# Substitutions in a nanobody against a DUF721 protein

The target is a DUF721 domain-containing protein from Spirochaetia.

Target sequence: MKDKKPRLCKEGEPLEGRKVLDFVLRSLDIRTDNPKAAIGFEWQKIIGNRLYPHVKIVEIKGTTLVLRADHPSWAQIALMQQKKILALITKKYPSLGIKSIQMLSS

Starting nanobody (VHH) binder, numbered sequentially along the chain: EVQLQESGGGLVQAGGSLRLSCAASGSDISSDAIGWYRQAPGKQREVVAVILSSGRAAYVDSVKGRFTISRDNAKNTVYLQMNSLKPEDTAVYYCNVITFFVSPDSEWGKGTLVTVSS

Modelled complex:
């Protein structure tokens, strides 16, 4: 079987659908109109370049942002910055109502 | 927590039309971007159309001019009108919220099968 990589999309593939999604979302004020898409699209800026390859959003469940790290040490680094991450999310995406982070192992 | 149910698939001859429905329950989707995806046997799931909360839509080149995505926020439902269907459109069709999140397989619905015969 293939490796256990994230299934959202394949990085580096020049897929027609990926270009269409990227173009449409970048050309609108997505934060006010489509906040769930906006936080996912802007995740790299929120979590930082160091953590971005290793810590991904899985879902928003009520007021909880559920994340998954590809290794426990990356999960711990992200949790050490939890207050900073939540403060930024609350400022940029207040309509999402996110109050806490849940970190999934494995 | 939003639940999405796909329906409207079936067997149709090439050149025919089908209208798929993506009915949401548990949460209002009027502020969400929604995508229709399809997965042919042995292939990865791919997006075919997206509709934003504003009603603006985008399509992959292979379906432009043939497929139309629309939303009815009063019914909490998104539609995919598929015209001039071709055998290569044969796939299971899924809808989902566009989030750019890592989604486990269990977060996708059962989909609705579209079979286009020549």
């Amino acid at each position: 079987m293939k490796d256990k990589k994230p299934r959202l999309c394949k990085e580096g593939e020049p897929l027609e659908g990926r270009k269409v999604l990227d173009f449409v979302l970048r050309s609108l004020d997505i934060r006010t109109d489509n906040p769930k898409a906006a936080i996912g699209f802007e995740w790299q800026k929120i979590i930082g370049n160091r953590l971005y390859p290793h810590v991904k959003i899985v879902e928003i469940k009520g007021t909880t942002l559920v994340l998954r790290a590809d290794h426990p040490s990356w999960a711990q680094i992200a949790l050490m910055q939890q207050k900073k991450i939540l403060a930024l999310i609350t400022k940029k995406y207040p309509s999402l109502g996110i109050k806490s982070i849940q970190m999934l192992s494995s | 927590e939003v639940q999405l149910q796909e329906s409207g698939g079936g067997l149709v001859q090439a050149g025919g039309s089908l209208r798929l429905s993506c009915a949401a329950s548990g949460s209002d989707i009027s502020s969400d971007a929604i995508g229709w995806y399809r997965q042919a046997p042995g292939k990865q799931r791919e997006v075919v159309a997206v509709i934003l909360s504003s009603g603006r839509a985008a399509y992959v080149d292979s379906v432009k001019g043939r497929f139309t995505i629309s939303r009815d926020n009063a019914k909490n439902t998104v539609y995919l009108q598929m015209n001039s269907l071709k055998p290569e459109d044969t796939a299971v069709y899924y809808c989902n919220v566009i989030t750019f999140f890592v989604s486990p397989d269990s977060e996708w619905g059962k989909g609705t099968l579209v079979t286009v015969s020549s």

All structures and binding effects here are predicted by computation, not measured in a laboratory.

## Round 1: R56K

Q: Would you expect R56K, in the binder's CDR2, to destabilise the complex?

A: No, the complex is likely stabilised. The starting design has no reliable placement on the target, whereas binder K56 rests against target L28 and D33 and forms a salt bridge with D33. Without earlier contacts to compare, lysine's advantage over arginine is unexplained. This variant becomes the working design.

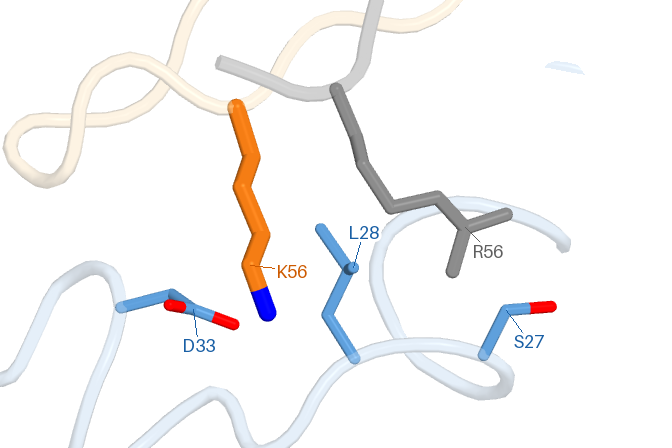
R56K, with the old side chain in gray, the new one in orange, and target S27, L28 and D33 in blue. Each close-up shows one of several predicted models, with close polar atoms joined by dashes; the discussion ignores those that don't recur across predictions.

## Round 2: S103V

Q: What's the binding outcome of S103V, in CDR3?

A: A large predicted reduction. Binder S103 only grazes target K5 and V58, yet with valine the binder has no dependable pose. Such light contacts do not explain the loss. Serine stays.

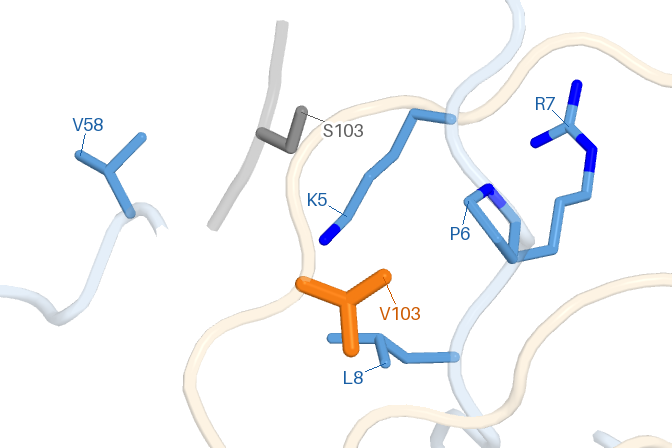
S103V laid onto the earlier design's pose, with target K5, P6, R7, L8 and V58.

## Round 3: A33L, L52T and V102I

Q: Should the variant with A33L (CDR1), L52T (CDR2) and V102I (CDR3) bind worse than the working design?

A: No, it is predicted to bind better. Binder L33 keeps alanine's backbone hydrogen bond to target N34 and adds hydrophobic packing against helical residues V24 and A37. Binder T52 still touches target L28, D33 and N34, and gains a hydrogen bond to the D33 backbone, which leucine's side chain cannot make. Binder I102, like valine, lies against target K56 and pairs its backbone with that of strand residue I57.

The added packing and hydrogen bond may both help, but no substitution can be credited alone. All three carry forward.

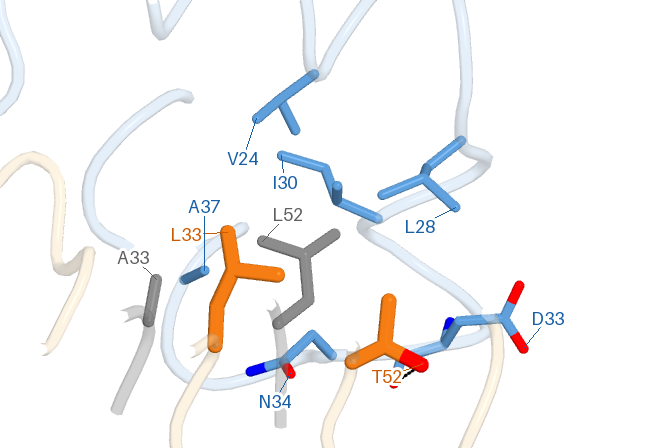
L52T and A33L, with target V24, L28, I30, D33, N34 and A37.

## Round 4: D32N, L33A and S103A

Q: Would you expect D32N and L33A (CDR1), with S103A (CDR3), to destabilise the complex?

A: Yes, it is likely greatly destabilised. Beforehand, binder D32 forms a salt bridge with target K36, binder L33 touches target V24 and A37, and binder S103 has no lasting contact. Afterwards, no convincing pose emerges. Lost hydrophobic packing may contribute, but the effects cannot be separated. The working design stands.

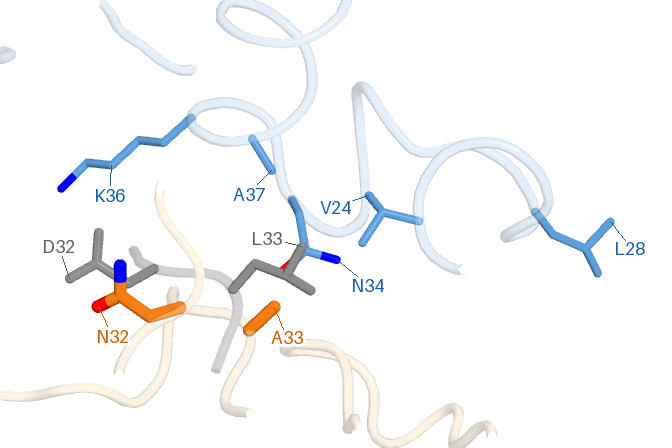
L33A and D32N, with target V24, L28, N34, K36 and A37.

## Round 5: L33F

Q: What's the binding outcome of L33F?

A: A large computed reduction. Binder L33 fits against target V24 and A37, while the phenylalanine variant cannot be placed reliably. A rigid aromatic ring may be too bulky beside these helical residues. Leucine stays.

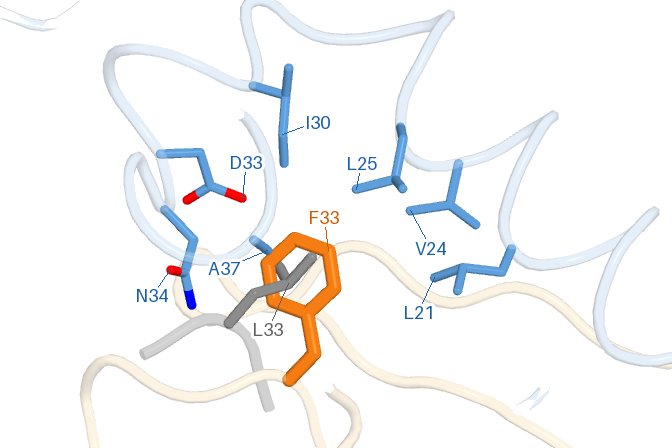
L33F, with target residues including V24, I30, N34 and A37.

## Round 6: D32K

Q: Should the D32K variant, with a charge reversed in CDR1, bind worse than the working design?

A: No, it is predicted to bind far better. The salt bridge from binder D32 to target K36 gives way to neighbouring positive charges, which cannot explain the gain. However, the pose shifts and CDR3 makes new packing contacts: binder I98 with target L21, binder F100 with target R18, and binder I102 with target I57. The benefit plausibly comes from this repositioning. D32K joins the working design.

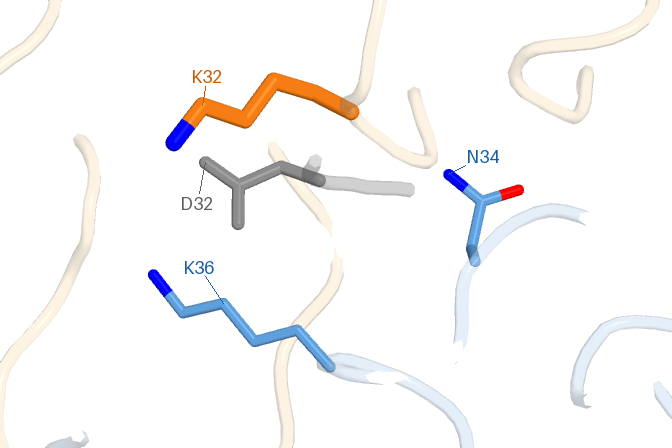
D32K, with target N34 and K36.

## Round 7: K56R

Q: Would you expect K56R, which restores the starting residue, to destabilise the complex?

A: No, stability likely stays about the same. Binder R56 keeps the salt bridge to target D33, trades packing on D33 for L28, and hydrogen-bonds to the target's D29 backbone. In this background, either positive side chain appears adequate. Lysine is retained.

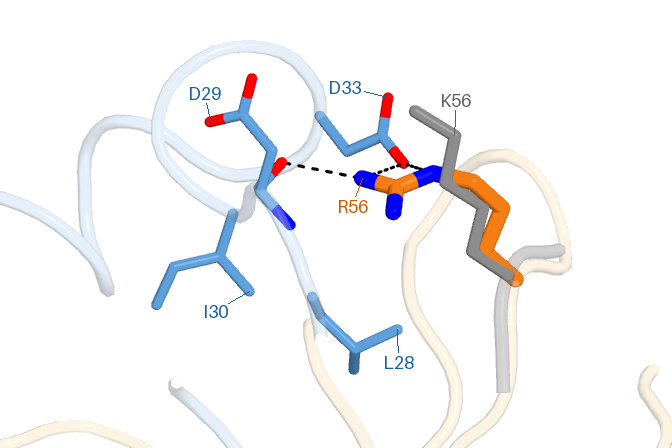
K56R, with target L28, D29, I30 and D33.

## Round 8: L33I

Q: What's the binding outcome of L33I?

A: A large predicted reduction. Both isomers touch target I30, N34 and A37. Elsewhere, binder S53 gains a hydrogen bond to target N34, while binder T52 loses its packing against target D33. Isoleucine branches closer to the backbone and may disturb the neighbouring CDR2, though the contact changes are modest for such a loss. Leucine stays.

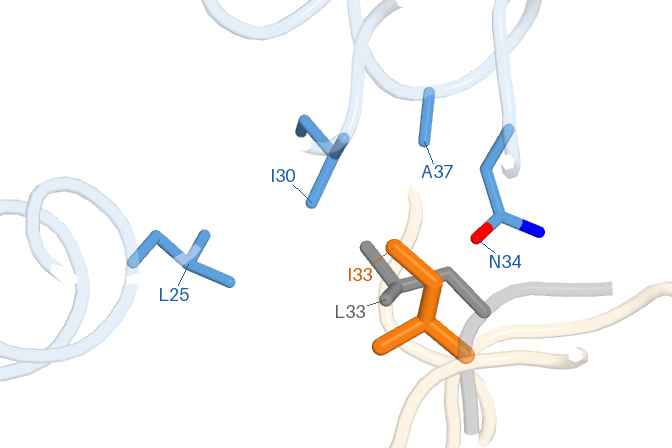
L33I, with target L25, I30, N34 and A37.

## Round 9: F101L, D105E and S106I

Q: Should the CDR3 variant with F101L, D105E and S106I bind worse than the working design?

A: Yes, it is expected to bind far worse. Binder F101 spans target K36, I39 and the strand from I57 to I60, whereas leucine reaches only I57. Binder E105 loses aspartate's salt bridge to target K36, and binder position 106 merely brushes target R7 either way.

The pose also moves. Binder Y37 gains a hydrogen bond to target E16, and binder V50 and V60 meet target F23, but binder L33 leaves target A37, and binder V47 and I98 leave target L21. Weaker CDR3 anchoring may be responsible, though no substitution is isolated. None is kept.

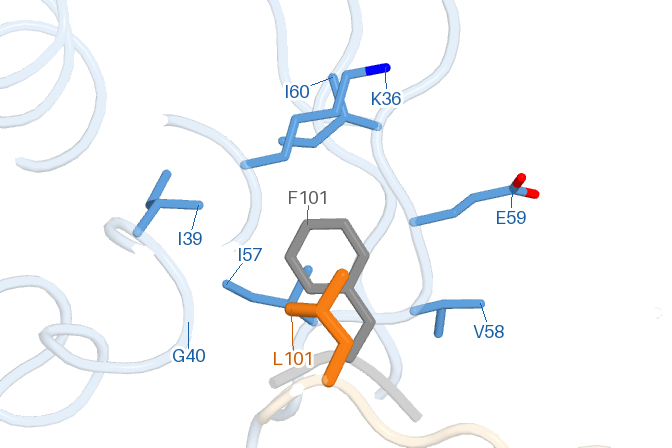
F101L, with target K36, I39, G40 and I57 to I60.

## Round 10: K32Y

Q: Would you expect K32Y to destabilise the complex?

A: Yes, it is likely strongly destabilised. Binder K32 sits near target K36, while tyrosine just skims target N34 and the pose changes. New contacts, including a hydrogen bond from binder S31 to target K36, apparently fail to offset the losses: binder V47 and V50 part from target L21 and V24 respectively, and binder T52 loses its hydrogen bond to target D33. Lysine's benefit thus seems to involve more than removing aspartate, and it stays.

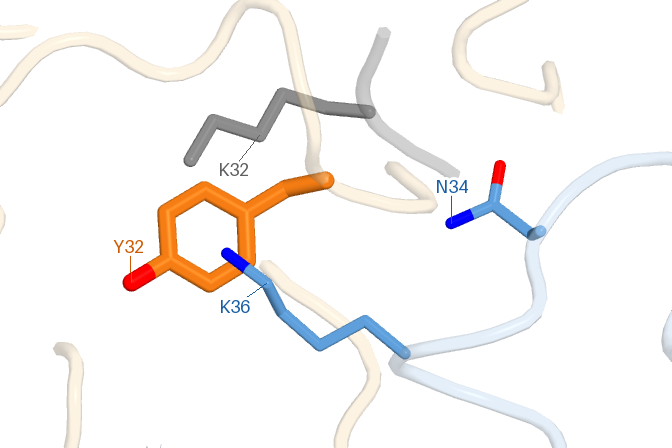
K32Y, with target N34 and K36.

## Round 11: D105Y

Q: What's the binding outcome of D105Y, in CDR3?

A: A predicted reduction. Binder D105 forms a salt bridge with target K36, while uncharged tyrosine finds no steady partner. Losing that charge pair is the likely cost. Aspartate stays.

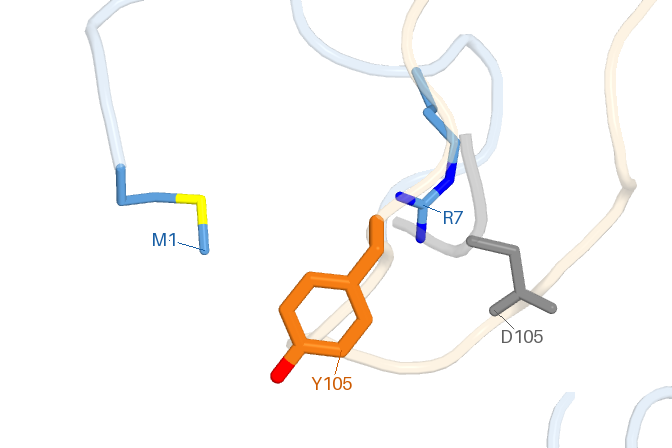
D105Y, with the old binder laid onto the new pose and target M1 and R7 drawn.

## Round 12: Y59H

Q: Should the CDR2 variant Y59H bind worse than the working design?

A: No, predicted binding is about the same. Binder Y59 only grazes target V24 and histidine makes no persistent contact, so there seems little to lose. Tyrosine is retained.

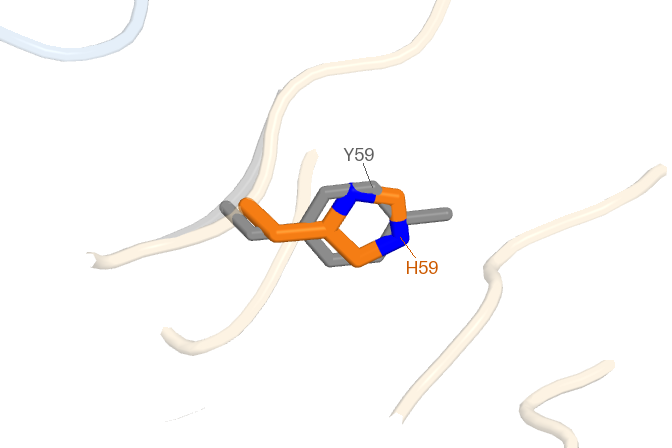
Y59H, with no target residue near enough to be drawn.

## Round 13: F101L

Q: Would you expect F101L alone to destabilise the complex?

A: Yes, it is likely destabilised. Binder L101 keeps contact with target K36 and I57 but loses I39, V58, E59 and I60. The broad aromatic ring seems better suited to bridging helix and strand. The penalty is smaller than in round 9, suggesting that the other substitutions add to the loss there. Phenylalanine stays.

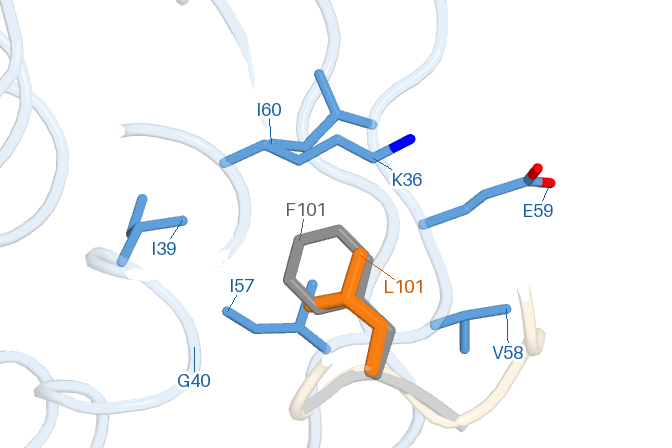
F101L, with target K36, I39, G40 and I57 to I60.

## Round 14: L33H, K56N and N96I

Q: What's the binding outcome of combining L33H (CDR1), K56N (CDR2) and N96I (CDR3)?

A: A large predicted reduction, with no trustworthy pose. L33H puts a polar ring where leucine meets target I30, N34 and A37, and K56N removes the charge that pairs with target D33. Binder N96 has no steady contact to lose, although replacing it might affect the loop's shape. Any of these could contribute, and none is kept.

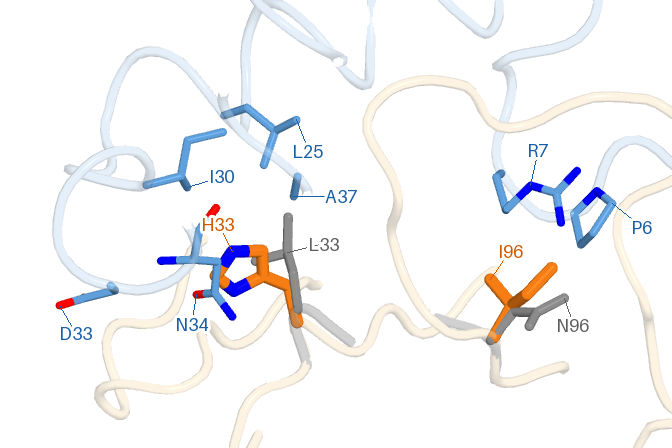
L33H and N96I laid onto the earlier design's pose, with target residues including P6, R7, I30, N34 and A37.

## Round 15: T52L

Q: Should the T52L variant, restoring the starting residue, bind worse than the working design?

A: Yes, it is predicted to bind far worse. Leucine still touches target L28 and D33 but lacks the hydroxyl that hydrogen-bonds to D33. Binder K56 also loses its salt bridge to target D33, and binder I102 its packing against target I57. A small polar side chain appears to suit this acidic spot better. Threonine stays.

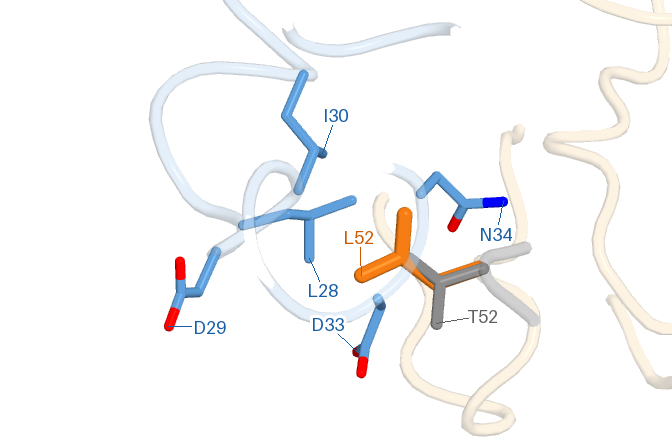
T52L, with target L28, D29, I30, D33 and N34.

## Round 16: T52H, S53D and F100L

Q: Would you expect T52H and S53D (CDR2), with F100L (CDR3), to destabilise the complex?

A: Yes, it is likely severely destabilised. In the working design, binder T52 and S53 hydrogen-bond to target D33, while binder F100 nestles among target R18, L21, L25, G40 and F41. The variant has no reliable placement. Extra bulk and negative charge beside target D33, or poorer filling of the helical surface, could each be responsible. The working design stands.

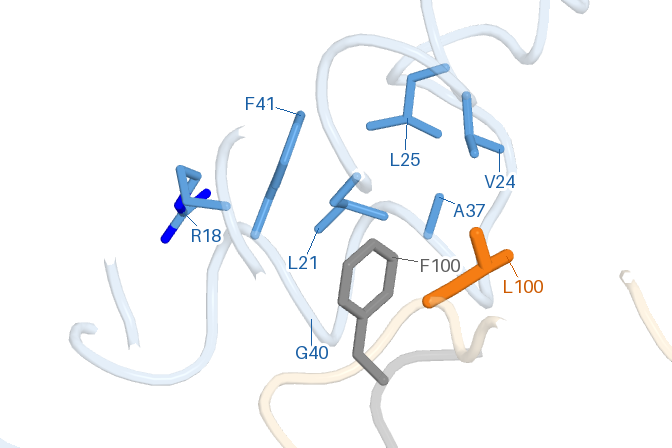
F100L, with target residues including R18, L21, L25, G40 and F41.

## Round 17: S53I

Q: What's the binding outcome of S53I?

A: A large computed reduction. Binder S53 hydrogen-bonds to the backbone of target D33 and, through its own backbone, to target N34. Isoleucine packs against both, and the binder backbone at 53 and 54 now bonds to target D33. However, binder S31 loses its backbone hydrogen bond to target N34, binder L33 loses its packing there, and binder K56 loses its salt bridge. The bulkier side chain seems to disrupt this polar network. Serine stays.

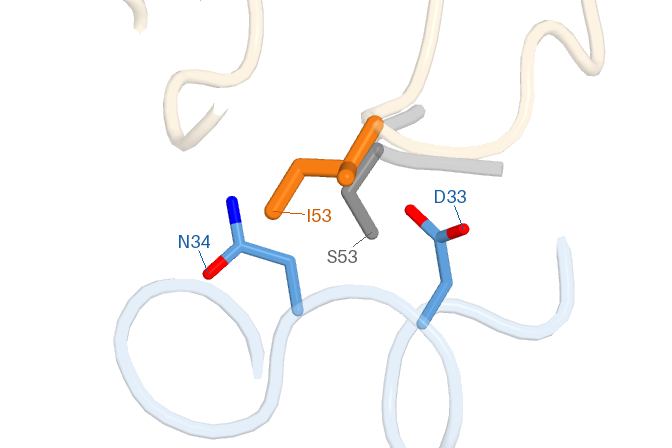
S53I, with target D33 and N34.

## Round 18: S103K

Q: Should the S103K variant bind worse than the working design?

A: Yes, it is expected to bind far worse. Binder S103 now rests against target strand residue V58, with a hydrogen bond between their backbones. With lysine, as with valine earlier, no dependable pose emerges, suggesting that larger side chains are poorly accommodated. Serine stays.

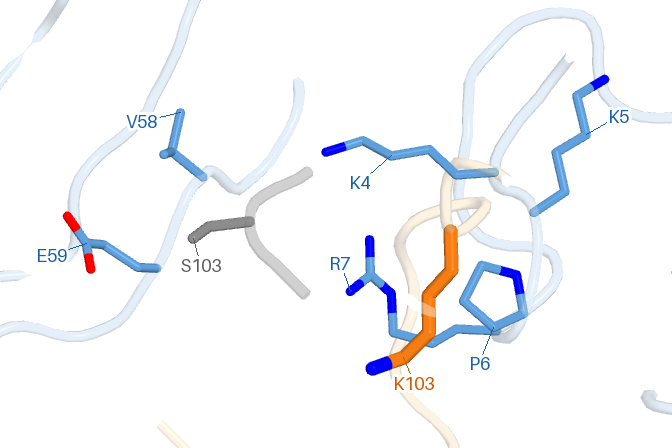
S103K laid onto the earlier design's pose, with target K4 to R7, V58 and E59.

## The final design

The best design overall carries D32K, A33L, L52T, R56K and V102I. Its interface is modelled with confidence, and it is predicted to bind far better than the starting nanobody.

Final sequence: EVQLQESGGGLVQAGGSLRLSCAASGSDISSKLIGWYRQAPGKQREVVAVITSSGKAAYVDSVKGRFTISRDNAKNTVYLQMNSLKPEDTAVYYCNVITFFISPDSEWGKGTLVTVSS

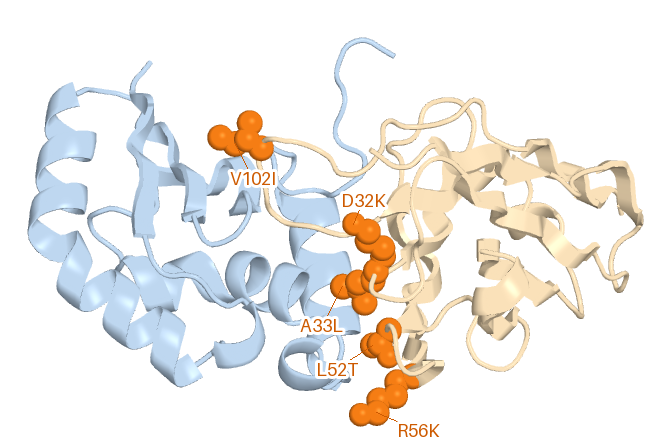
The whole final complex, with the target in pale blue, the binder in pale orange, and side chains that differ from the start as orange spheres.

## What this target wants from a binder

In the binder's CDR3, the predictions favour aromatic packing and backbone pairing. Binder F101 bridges the target's helix and strand, and binder F100, never changed alone, covers the helical surface around target L21 and F41. Binder I102 and the small S103 pair with the backbone of target I57 and V58, while binder D105 supplies a negative charge for target K36.

In CDR2, they favour small hydroxyl side chains at 52 and 53 and lysine or arginine at 56, all gathered around target D33. In CDR1, they favour leucine's particular shape at 33 and lysine at 32, which seems to act through the overall pose. Binder V47, V50 and I98 add hydrophobic contact along the target helix around L21.

The predictions argue against bulky side chains at binder positions 52, 53 and 103, phenylalanine or isoleucine at 33, aspartate or tyrosine at 32, leucine at 101, and loss of the salt bridge at 105.